User: I'd like to learn what makes a nanobody better against one bacterial protein, the single-stranded DNA-binding protein from an unclassified Leifsonia. The chain shown may be only one domain of it.
Target sequence: MNDTITVTGVVATDPRHIVTTEGLSVTSFRLISTNTVYDVDADAWQNTRCNWFTVSAYRQLASNVAGCVSRGDPVLVTGRLTVREWSDGDDTSSRGITAEIEADAIGHDLAWGSATFARTVQGVRAVDVPSATAV
Starting nanobody: QVQLVESGGGLVQAGGSLRLSCAASGSIFLIPLMGWYRQAPGKQREVVATSTFRGRTAYADSVKGRFTISRDNDKNTVDLQMNNLKPEDTADYYCRAYVATDDGRDGDYWGQGTQVTVSS

Structure prediction before any mutation:
């Protein structure tokens, strides 16, 4: 039914956040996934492949991404893949393939560094919460 | 539109050191792979050292322990520190990069090369 994919890559555009007229939060960004394979016979890293994706996130995920994900961030994305062919005419000069991911989850790829997690809080009351626990 | 420009080649005595640098410019988003290759007179071009965007490196057996590849992902440069040079290191040295571009021209790019000569 659905083609689910998990991709690691680098965020290639600043995430663009919008709220639709019906109140739906949407955040989108471009993602590049690269793979370079070690060639044992050559003692070298070779055979690079790159895939470009458009990632869309909705609702609370959209708001969270907009707040903490930036161009250049290494991320892991899991969600549903759709591959679309596009063209601007009948010739190949304006043709291409767009791979789109409707994200279920997005996280920073900790193979590149560390991150601080803050749980999303809804309906917060005015309660004394120690600021030092924000780490 | 992507260009790779090498520098740092020259003549050096055996046992000496040189540092090669390669700068990539143009419509670049990300460089997944950069590396140094060399070609001695009458021989095929061979890989010397490679470095991935994530910082993984690999070296030809003939240069391990003497050469160090490093890259600066912010400046889009890759350097090759060559120590304890030997006459057999004499070659044209070429920078190679696989580049992801902003304009859909992803692929391999080569520099023009820089000559290294190691005299006894």
């Amino acid at each position: 039914m659905n083609d689910t994919i998990t991709v690691t890559g680098v965020v290639a555009t600043d995430p663009r956040h919008i709220v639709t007229t019906e109140g739906l939060s949407v955040t989108s960004f471009r993602l590049i996934s690269t793979n370079t394979v070690y060639d044992v016979d050559a003692d070298a890293w070779q055979n690079t492949r790159c895939n470009w994706f458009t990632v869309s996130a909705y609702r609370q995920l959209a708001s969270n991404v907009a707040g903490c994900v930036s161009r250049g961030d290494p991320v892991l994305v899991t969600g549903r893949l759709t591959v679309r062919e596009w063209s601007d005419g009948d010739d190949t000069s304006s043709r291409g393939i767009t791979a789109e991911i409707e994200a279920d989850a997005i996280g920073h790829d900790l193979a590149w560094g560390s991150a601080t997690f803050a749980r999303t809080v809804q309906g917060v009351r005015a309660v004394d919460v120690p600021s030092a626990t924000a780490v | 539109q992507v260009q790779l420009v090498e520098s740092g080649g020259g003549l050096v005595q055996a046992g000496g050191s040189l540092r090669l640098s390669c700068a990539a410019s143009g419509s670049i988003f990300l460089i997944p792979l950069m590396g140094w290759y060399r070609q001695a007179p009458g021989k095929q071009r061979e890989v010397v050292a490679t470095s991935t965007f994530r910082g993984r490196t690999a070296y030809a057996d003939s240069v391990k322990g003497r050469f160090t590849i490093s890259r600066d992902n912010d400046k889009n440069t890759v350097d090759l520190q060559m120590n304890n040079l030997k006459p057999e290191d004499t070659a044209d040295y070429y920078c190679r990069a696989y580049v992801a571009t902003d304009d859909g021209r992803d692929g391999d790019y080569w520099g023009q090369g820089t000559q290294v000569t190691v005299s006894s």
How does the starting design sit?

Expert: Numbering runs straight along each chain. Proteins of this family coat exposed single-stranded DNA. Both the structures and the outcomes we discuss are computed: each effect is read from an interface score given by a structure prediction model, and no experiment has confirmed any of it.

In the starting model, the binder's CDR1 lies on a greasy patch. Its Phe29 meets the target's Ala12 and Trp52, Leu30 meets Val10 and Ile32, Pro32 meets Thr34 and Thr48, and Leu33 meets Thr36 and Trp45. CDR2 covers the target's Trp45 and Trp112, with the side chain of Thr50 hydrogen-bonded to the backbone of Trp45 and Ala58 set against Tyr38 and Ala44. In CDR3, Tyr98 touches Thr48 and Cys50, Ala100 touches Trp52, and Asp106 hydrogen-bonds to Trp52. One awkward spot is the binder's Asp61, which lies near the target's Asp43, a like charge.

User: Suppose Phe53→Tyr and Arg56→Gly were introduced into the binder together. What would happen to its binding?

Expert: Both sit in CDR2. Phe53 packs against the target's Val10 and Trp112, while Arg56 lies against Trp45. Binding is predicted to improve, so this version becomes the current lead. Tyr53 keeps Trp112 but drops Val10, and Gly56 only grazes Trp45. Elsewhere, the binder's Asp102 forms a salt bridge with the target's Arg71, and Phe29 lets go of Trp52. That new pairing of opposite charges may help, though the round can't say which replacement matters.

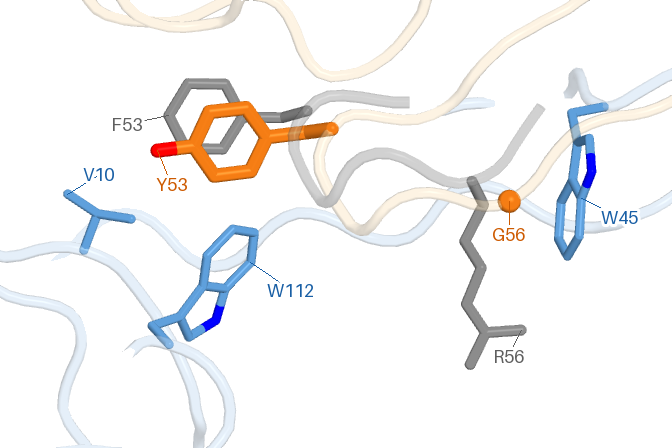
Phe53→Tyr and Arg56→Gly near target residues Val10, Trp45 and Trp112, with the old side chains in gray, the new ones in orange and the target in blue. These views use one predicted model apiece and draw its polar contacts as dashes; the text follows the consensus of the predictions, so the two can differ.

User: Does the variant with Thr50→Trp and Thr52→Lys outperform the current lead at binding?

Expert: These are two small CDR2 residues. Thr50 packs on the target's Trp45 and its side chain hydrogen-bonds to that residue's backbone; Thr52 touches Thr36 and Trp45. No, the pair is predicted to do far worse, and the lead stays. The model finds no dependable placement for the variant, so there are no new contacts to interpret. A likely reason is size: tryptophan and lysine are both much larger than the threonines they replace.

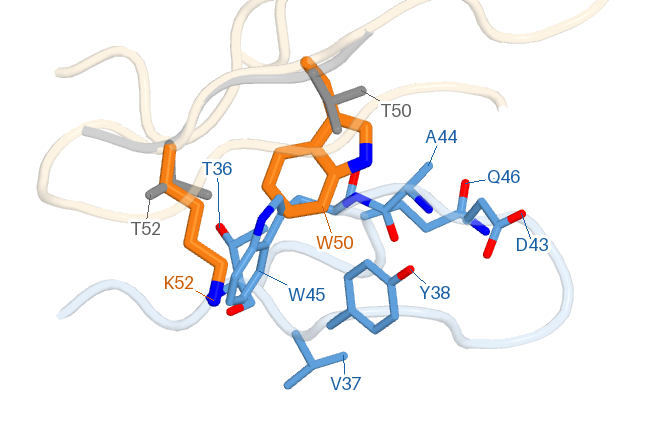
Thr50→Trp and Thr52→Lys, with the variant laid onto the earlier design's pose, near target residues Thr36, Tyr38, Ala44 and Trp45.

User: If we swap in Tyr53→Arg, in CDR2, and Tyr98→Phe, in CDR3, does the binder hold onto the target any differently?

Expert: In the lead, Tyr53 rests on the target's Trp112, and Tyr98 packs against Thr48 and Cys50. Yes, the variant is predicted to lose much of its hold, so the lead is unchanged. The whole binder settles in a different pose. Arg53 finds no lasting partner, while Phe98 packs on Trp45 and Thr48. Losing the aromatic ring at 53 may be part of the trouble, but Tyr98→Phe came along with it and can't be cleared.

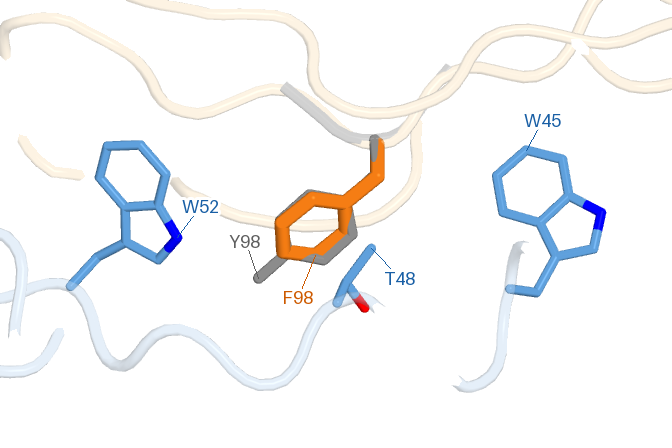
Tyr98→Phe, with the old binder laid onto the new pose, near target residues Trp45, Thr48 and Trp52.

User: How do Ala58→Trp, in CDR2, and Thr101→Tyr, in CDR3, change affinity for the target?

Expert: Ala58 is tucked against the target's Tyr38 and Ala44, and Thr101 just brushes Trp52. Together the replacements probably lower affinity, by the model's estimate, and the lead stays. Trp58 ends up on Asp39 instead, and Tyr101 still only brushes Trp52. The pose shifts: Pro32 trades Thr34 and Thr48 for Cys50, Phe29 loses Ile32, Tyr37 gains Trp45 and Tyr53 gains Val10. Tryptophan is probably too bulky for the place alanine fills.

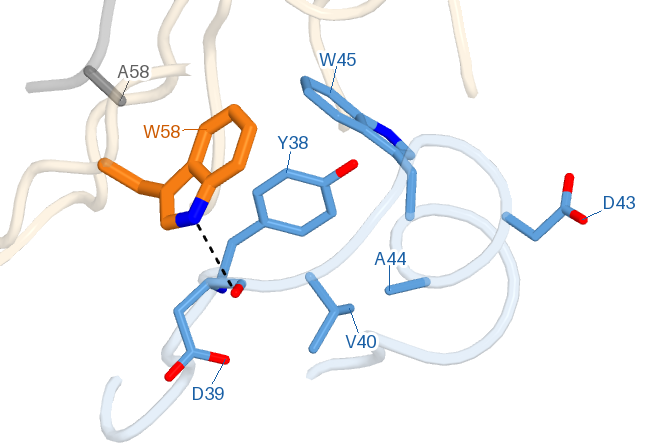
Ala58→Trp near target residues Tyr38, Asp39, Ala44 and Trp45.

User: Are Phe29→Trp, in CDR1, and Thr52→Ser, in CDR2, harmful or helpful?

Expert: Phe29 is well buried in the lead, touching the target's Val10, Ala12, Ile32 and Arg71. Thr52 touches Thr36 and Trp45. The pair is harmful, and strongly so, in the prediction; the lead stays. Again the model offers no placement firm enough to read, so contacts can't explain the drop. Tryptophan is larger than phenylalanine and may not fit where Phe29 does, but that is a guess, and the serine may share the blame.

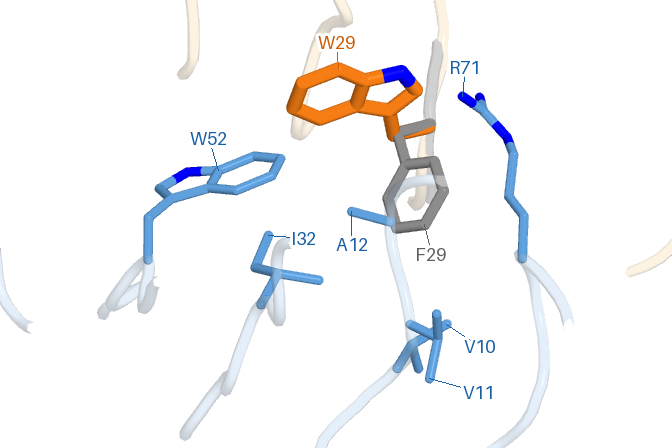
Phe29→Trp, with the variant laid onto the earlier design's pose, near target residues Val10, Ala12, Ile32 and Arg71.

User: Suppose Leu33→Gly, in CDR1, were introduced along with Thr52→Ser. What would happen to binding?

Expert: Leu33 and Thr52 both pack on the target's Thr36 and Trp45. Binding would probably weaken a great deal, according to the model, so the lead is kept. Gly33 has only a faint touch on Trp45, and Ser52 a faint one on Thr36. The pose shifts, and Thr50 loses its hydrogen bond to the backbone of Trp45. Glycine has no side chain to replace leucine's greasy one, which is a plausible cause. Thr52→Ser has now appeared in two rounds, but never alone.

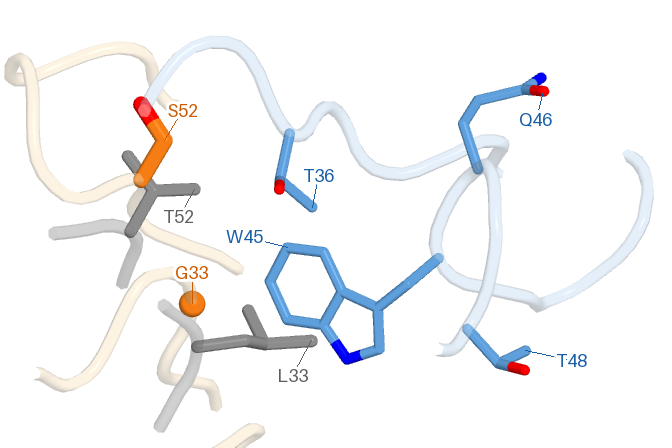
Leu33→Gly and Thr52→Ser near target residues Thr36, Trp45, Gln46 and Thr48.

User: Does the variant with Arg54→Lys and Thr57→Ile, both in CDR2, outperform the current lead?

Expert: Arg54 makes a salt bridge with the target's Asp109 and packs on Trp112. Thr57 uses its own backbone to hydrogen-bond with Trp45. Yes, it is predicted to outperform, and it becomes the current lead. Lys54 keeps Trp112, and its side chain hydrogen-bonds to the backbone of Thr34, but the salt bridge is gone. Ile57 barely meets Trp45. With a bond gained and two lost, the contacts don't really explain the gain. Lysine does at least preserve the positive charge.

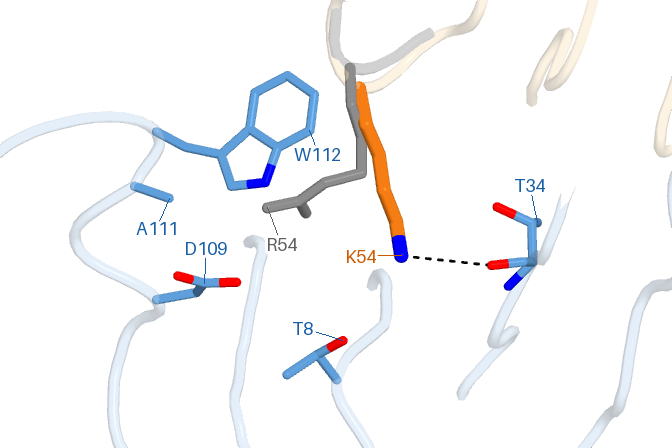
Arg54→Lys near target residues Thr34, Asp109 and Trp112.

User: If we swap in Tyr53→Lys and Ala58→Ser, does the binder hold on any differently?

Expert: Tyr53 is the residue on the target's Trp112, and Ala58 the one against Tyr38 and Ala44. Yes, the model expects a large loss of hold, and the lead stays. The binder takes up a different pose in which neither Lys53 nor Ser58 keeps a steady contact. Lysine, like the arginine tried earlier at 53, brings charge but no aromatic ring to set against Trp112. That may matter, though the serine's share is unknown.

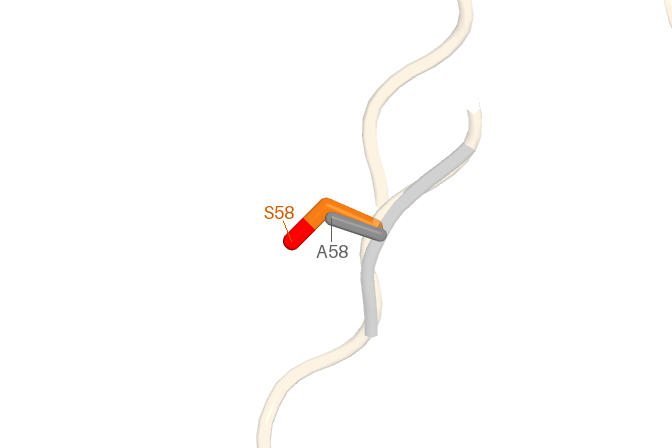
Ala58→Ser, with the old binder laid onto the new pose and no target residue close enough to be drawn.

User: How do Gly56→Arg and Ile57→Thr change affinity? They put the starting residues back.

Expert: In the lead, both residues do little more than graze the target's Trp45. Restoring the old pair probably lowers affinity, in the model's view, so the lead keeps Gly56 and Ile57. Yet Arg56 packs on Trp45 again, and the backbone of Thr57 regains its hydrogen bond there, while Lys54 loses its bond to the backbone of Thr34. On paper that looks like a fair trade, so the contacts leave the drop unexplained.

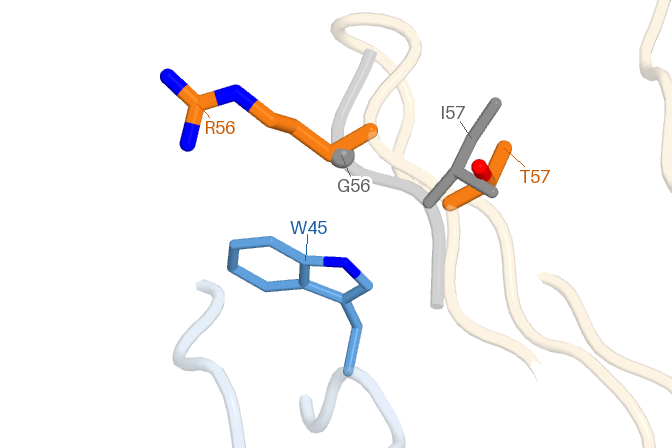
Gly56→Arg and Ile57→Thr near target residue Trp45.

User: Are Leu30→Met, in CDR1, and Arg105→Thr, in CDR3, harmful or helpful?

Expert: Leu30 packs on the target's Val10, while Arg105 has no steady contact. They are helpful, by prediction, and the variant becomes the current lead. Met30 reaches both Val10 and Thr34, and Thr105 grazes Trp52. Nearby, Leu33 swaps Thr36 for Gln46 and Asn47, and Arg96 hydrogen-bonds to Gln46. Against that, Pro32 loses Thr48 and Lys54 loses its bond to Thr34. Methionine's longer, still greasy side chain may account for the added reach, but the two replacements aren't separated.

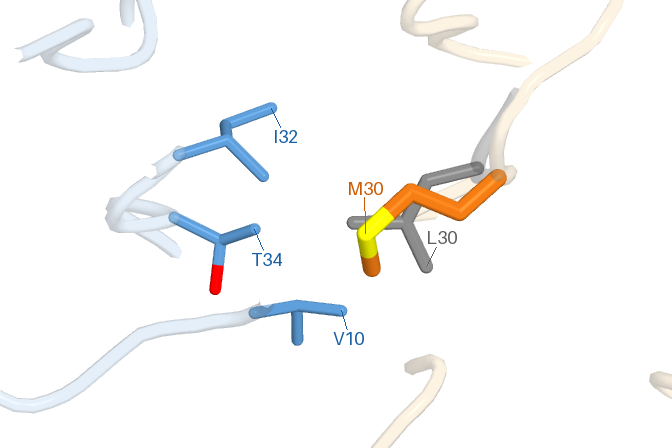
Leu30→Met near target residues Val10, Ile32 and Thr34.

User: Suppose Ala58→Leu and Thr101→Asp were introduced. What would happen to binding?

Expert: Ala58 still nestles against the target's Tyr38 and Ala44, and Thr101 still skims Trp52. Binding would probably weaken, the model suggests, and the lead stays. Leu58 packs on Trp45 instead, and Asp101 merely skims Trp52. The pose shifts: Met30 loses Thr34, Val47 loses Ala44, and Thr50 loses its hydrogen bond to the backbone of Trp45. As with tryptophan here, the larger side chain may be crowding a tight spot.

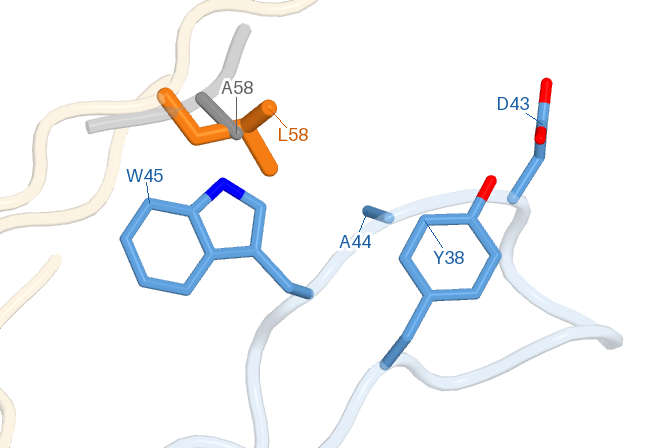
Ala58→Leu near target residues Tyr38, Asp43, Ala44 and Trp45.

User: Does the variant with Tyr53→Ala and Gly56→Tyr outperform the current lead?

Expert: Tyr53 covers the target's Trp112, and Gly56 scarcely meets Trp45. No, it is predicted to fall far behind, so the lead is retained. The model gives no trustworthy placement, leaving no contacts to compare. Alanine removes the ring that faced Trp112, which is a reasonable suspect, but the bulky new Tyr56 could be at fault too.

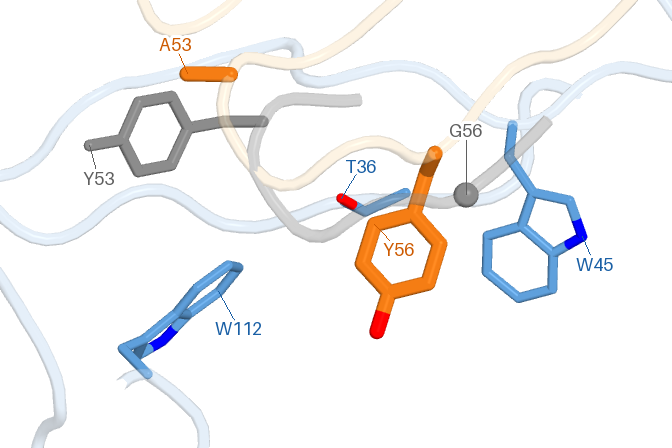
Tyr53→Ala and Gly56→Tyr near target residues Thr36, Trp45 and Trp112.

User: If we swap in Pro32→Thr, in CDR1, and Asp106→Glu, in CDR3, is the hold any different?

Expert: Pro32 packs on the target's Thr34. Asp106 touches Cys50, and its side chain hydrogen-bonds to that residue's backbone and also to Trp52. Yes, some hold is predicted to be lost, and the lead stays. Thr32 keeps Thr34 and adds a hydrogen bond to Asn47; Glu106 keeps both of its bonds and also touches Arg49. However, Phe29 loses Val11 and Arg96 loses its bond to Gln46. Those side losses may outweigh the local gains, but the contacts give no clear answer.

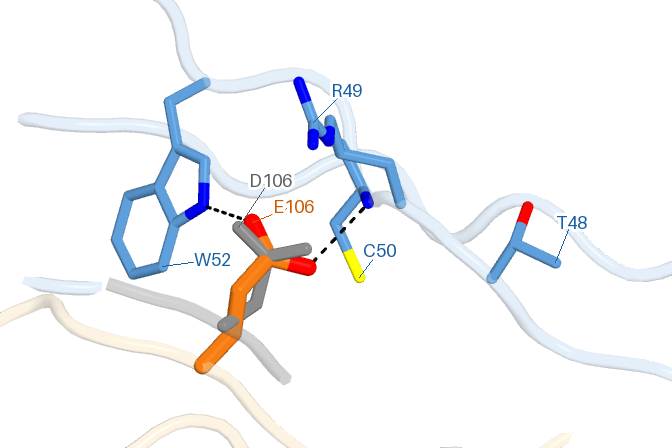
Asp106→Glu near target residues Thr48, Arg49, Cys50 and Trp52.

User: How do Thr50→Ile and Tyr59→Asn, both in CDR2, change affinity?

Expert: Thr50 packs on the target's Trp45 and holds its backbone through a side-chain hydrogen bond, while Tyr59 only brushes Asp43. The pair probably lowers affinity sharply, by the model's reckoning, and the lead stays. Ile50 packs on Ala44 and Trp45 but makes no hydrogen bond, and Asn59 brushes Val40. The pose shifts, with Met30 and Pro32 both leaving Thr34. Isoleucine's side chain can't hydrogen-bond, which probably hurts, although Tyr59→Asn isn't ruled out.

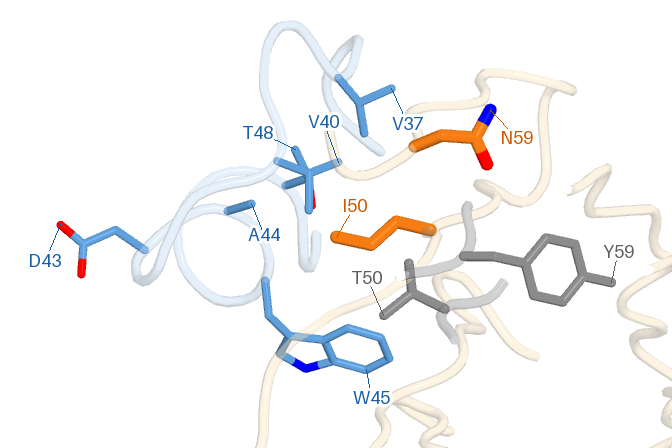
Thr50→Ile and Tyr59→Asn near target residues Val40, Asp43, Ala44 and Trp45.

User: Are Tyr98→Phe and Asp106→Tyr, both in CDR3, harmful or helpful?

Expert: Tyr98 now packs on the target's Asn47, and Asp106 has its hydrogen bonds to the Cys50 backbone and to Trp52. The pair is harmful, by a wide margin, in the prediction, so the lead stands. Phe98 stays on Asn47. Tyr106 touches Asn47 and Cys50 and hydrogen-bonds to Asn47, but both of the aspartate's bonds are gone. Phe29, Met30 and Arg96 each lose a contact as well. Giving up the small, charged aspartate is a likely cause, though not an isolated one.

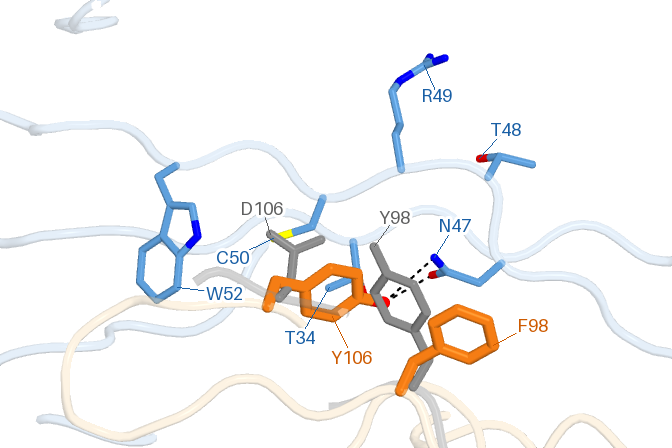
Tyr98→Phe and Asp106→Tyr near target residues Asn47, Cys50 and Trp52.

User: So which design comes out best overall?

Expert: The lead that gained Leu30→Met and Arg105→Thr. It also carries Phe53→Tyr, Arg54→Lys, Arg56→Gly and Thr57→Ile, and it is predicted to bind far better than the starting design.
Final nanobody: QVQLVESGGGLVQAGGSLRLSCAASGSIFMIPLMGWYRQAPGKQREVVATSTYKGGIAYADSVKGRFTISRDNDKNTVDLQMNNLKPEDTADYYCRAYVATDDGTDGDYWGQGTQVTVSS

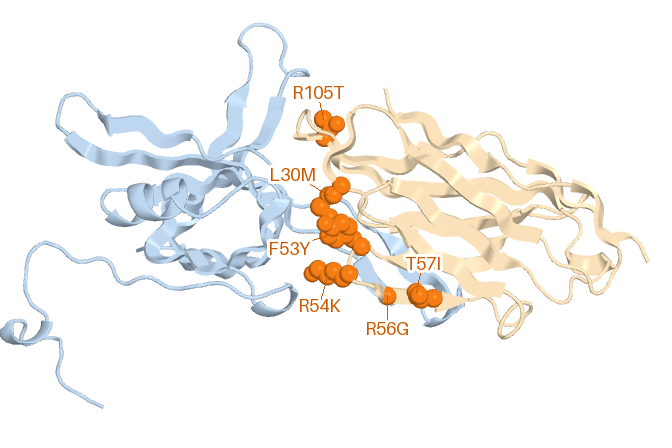
The whole final complex, with the target in pale blue, the binder in pale orange and the side chains that differ from the start as orange spheres.

User: What does this target want from a binder?

Expert: The predictions favor greasy side chains in CDR1: Phe29 over Val10, Ala12 and Ile32, methionine at 30, and Leu33 beside Trp45. In CDR2, they favor tyrosine at 53 to face Trp112; arginine, lysine and alanine there all came with large predicted losses. They favor threonine at 50, which can both pack on Trp45 and bond to its backbone, and threonine at 52. Position 58 seems to want alanine, since tryptophan, leucine and serine all came with losses. Lys54, Gly56 and Ile57 are worth keeping, even though the contacts don't say why.

In CDR3, they favor aspartate at 106, bonded to Cys50 and Trp52, and Asp102 paired with Arg71. Tyr98 is best left alone, though phenylalanine was never tried there by itself.

What to avoid is bulk at 50 or 58, charge at 53, and chasing extra contact with Trp45 for its own sake, since restoring Arg56 and Thr57 added contact yet was predicted to weaken binding. Replacements came in pairs throughout, so these lessons are leanings, not proofs. Asp61, still close to the target's Asp43, remains an open question.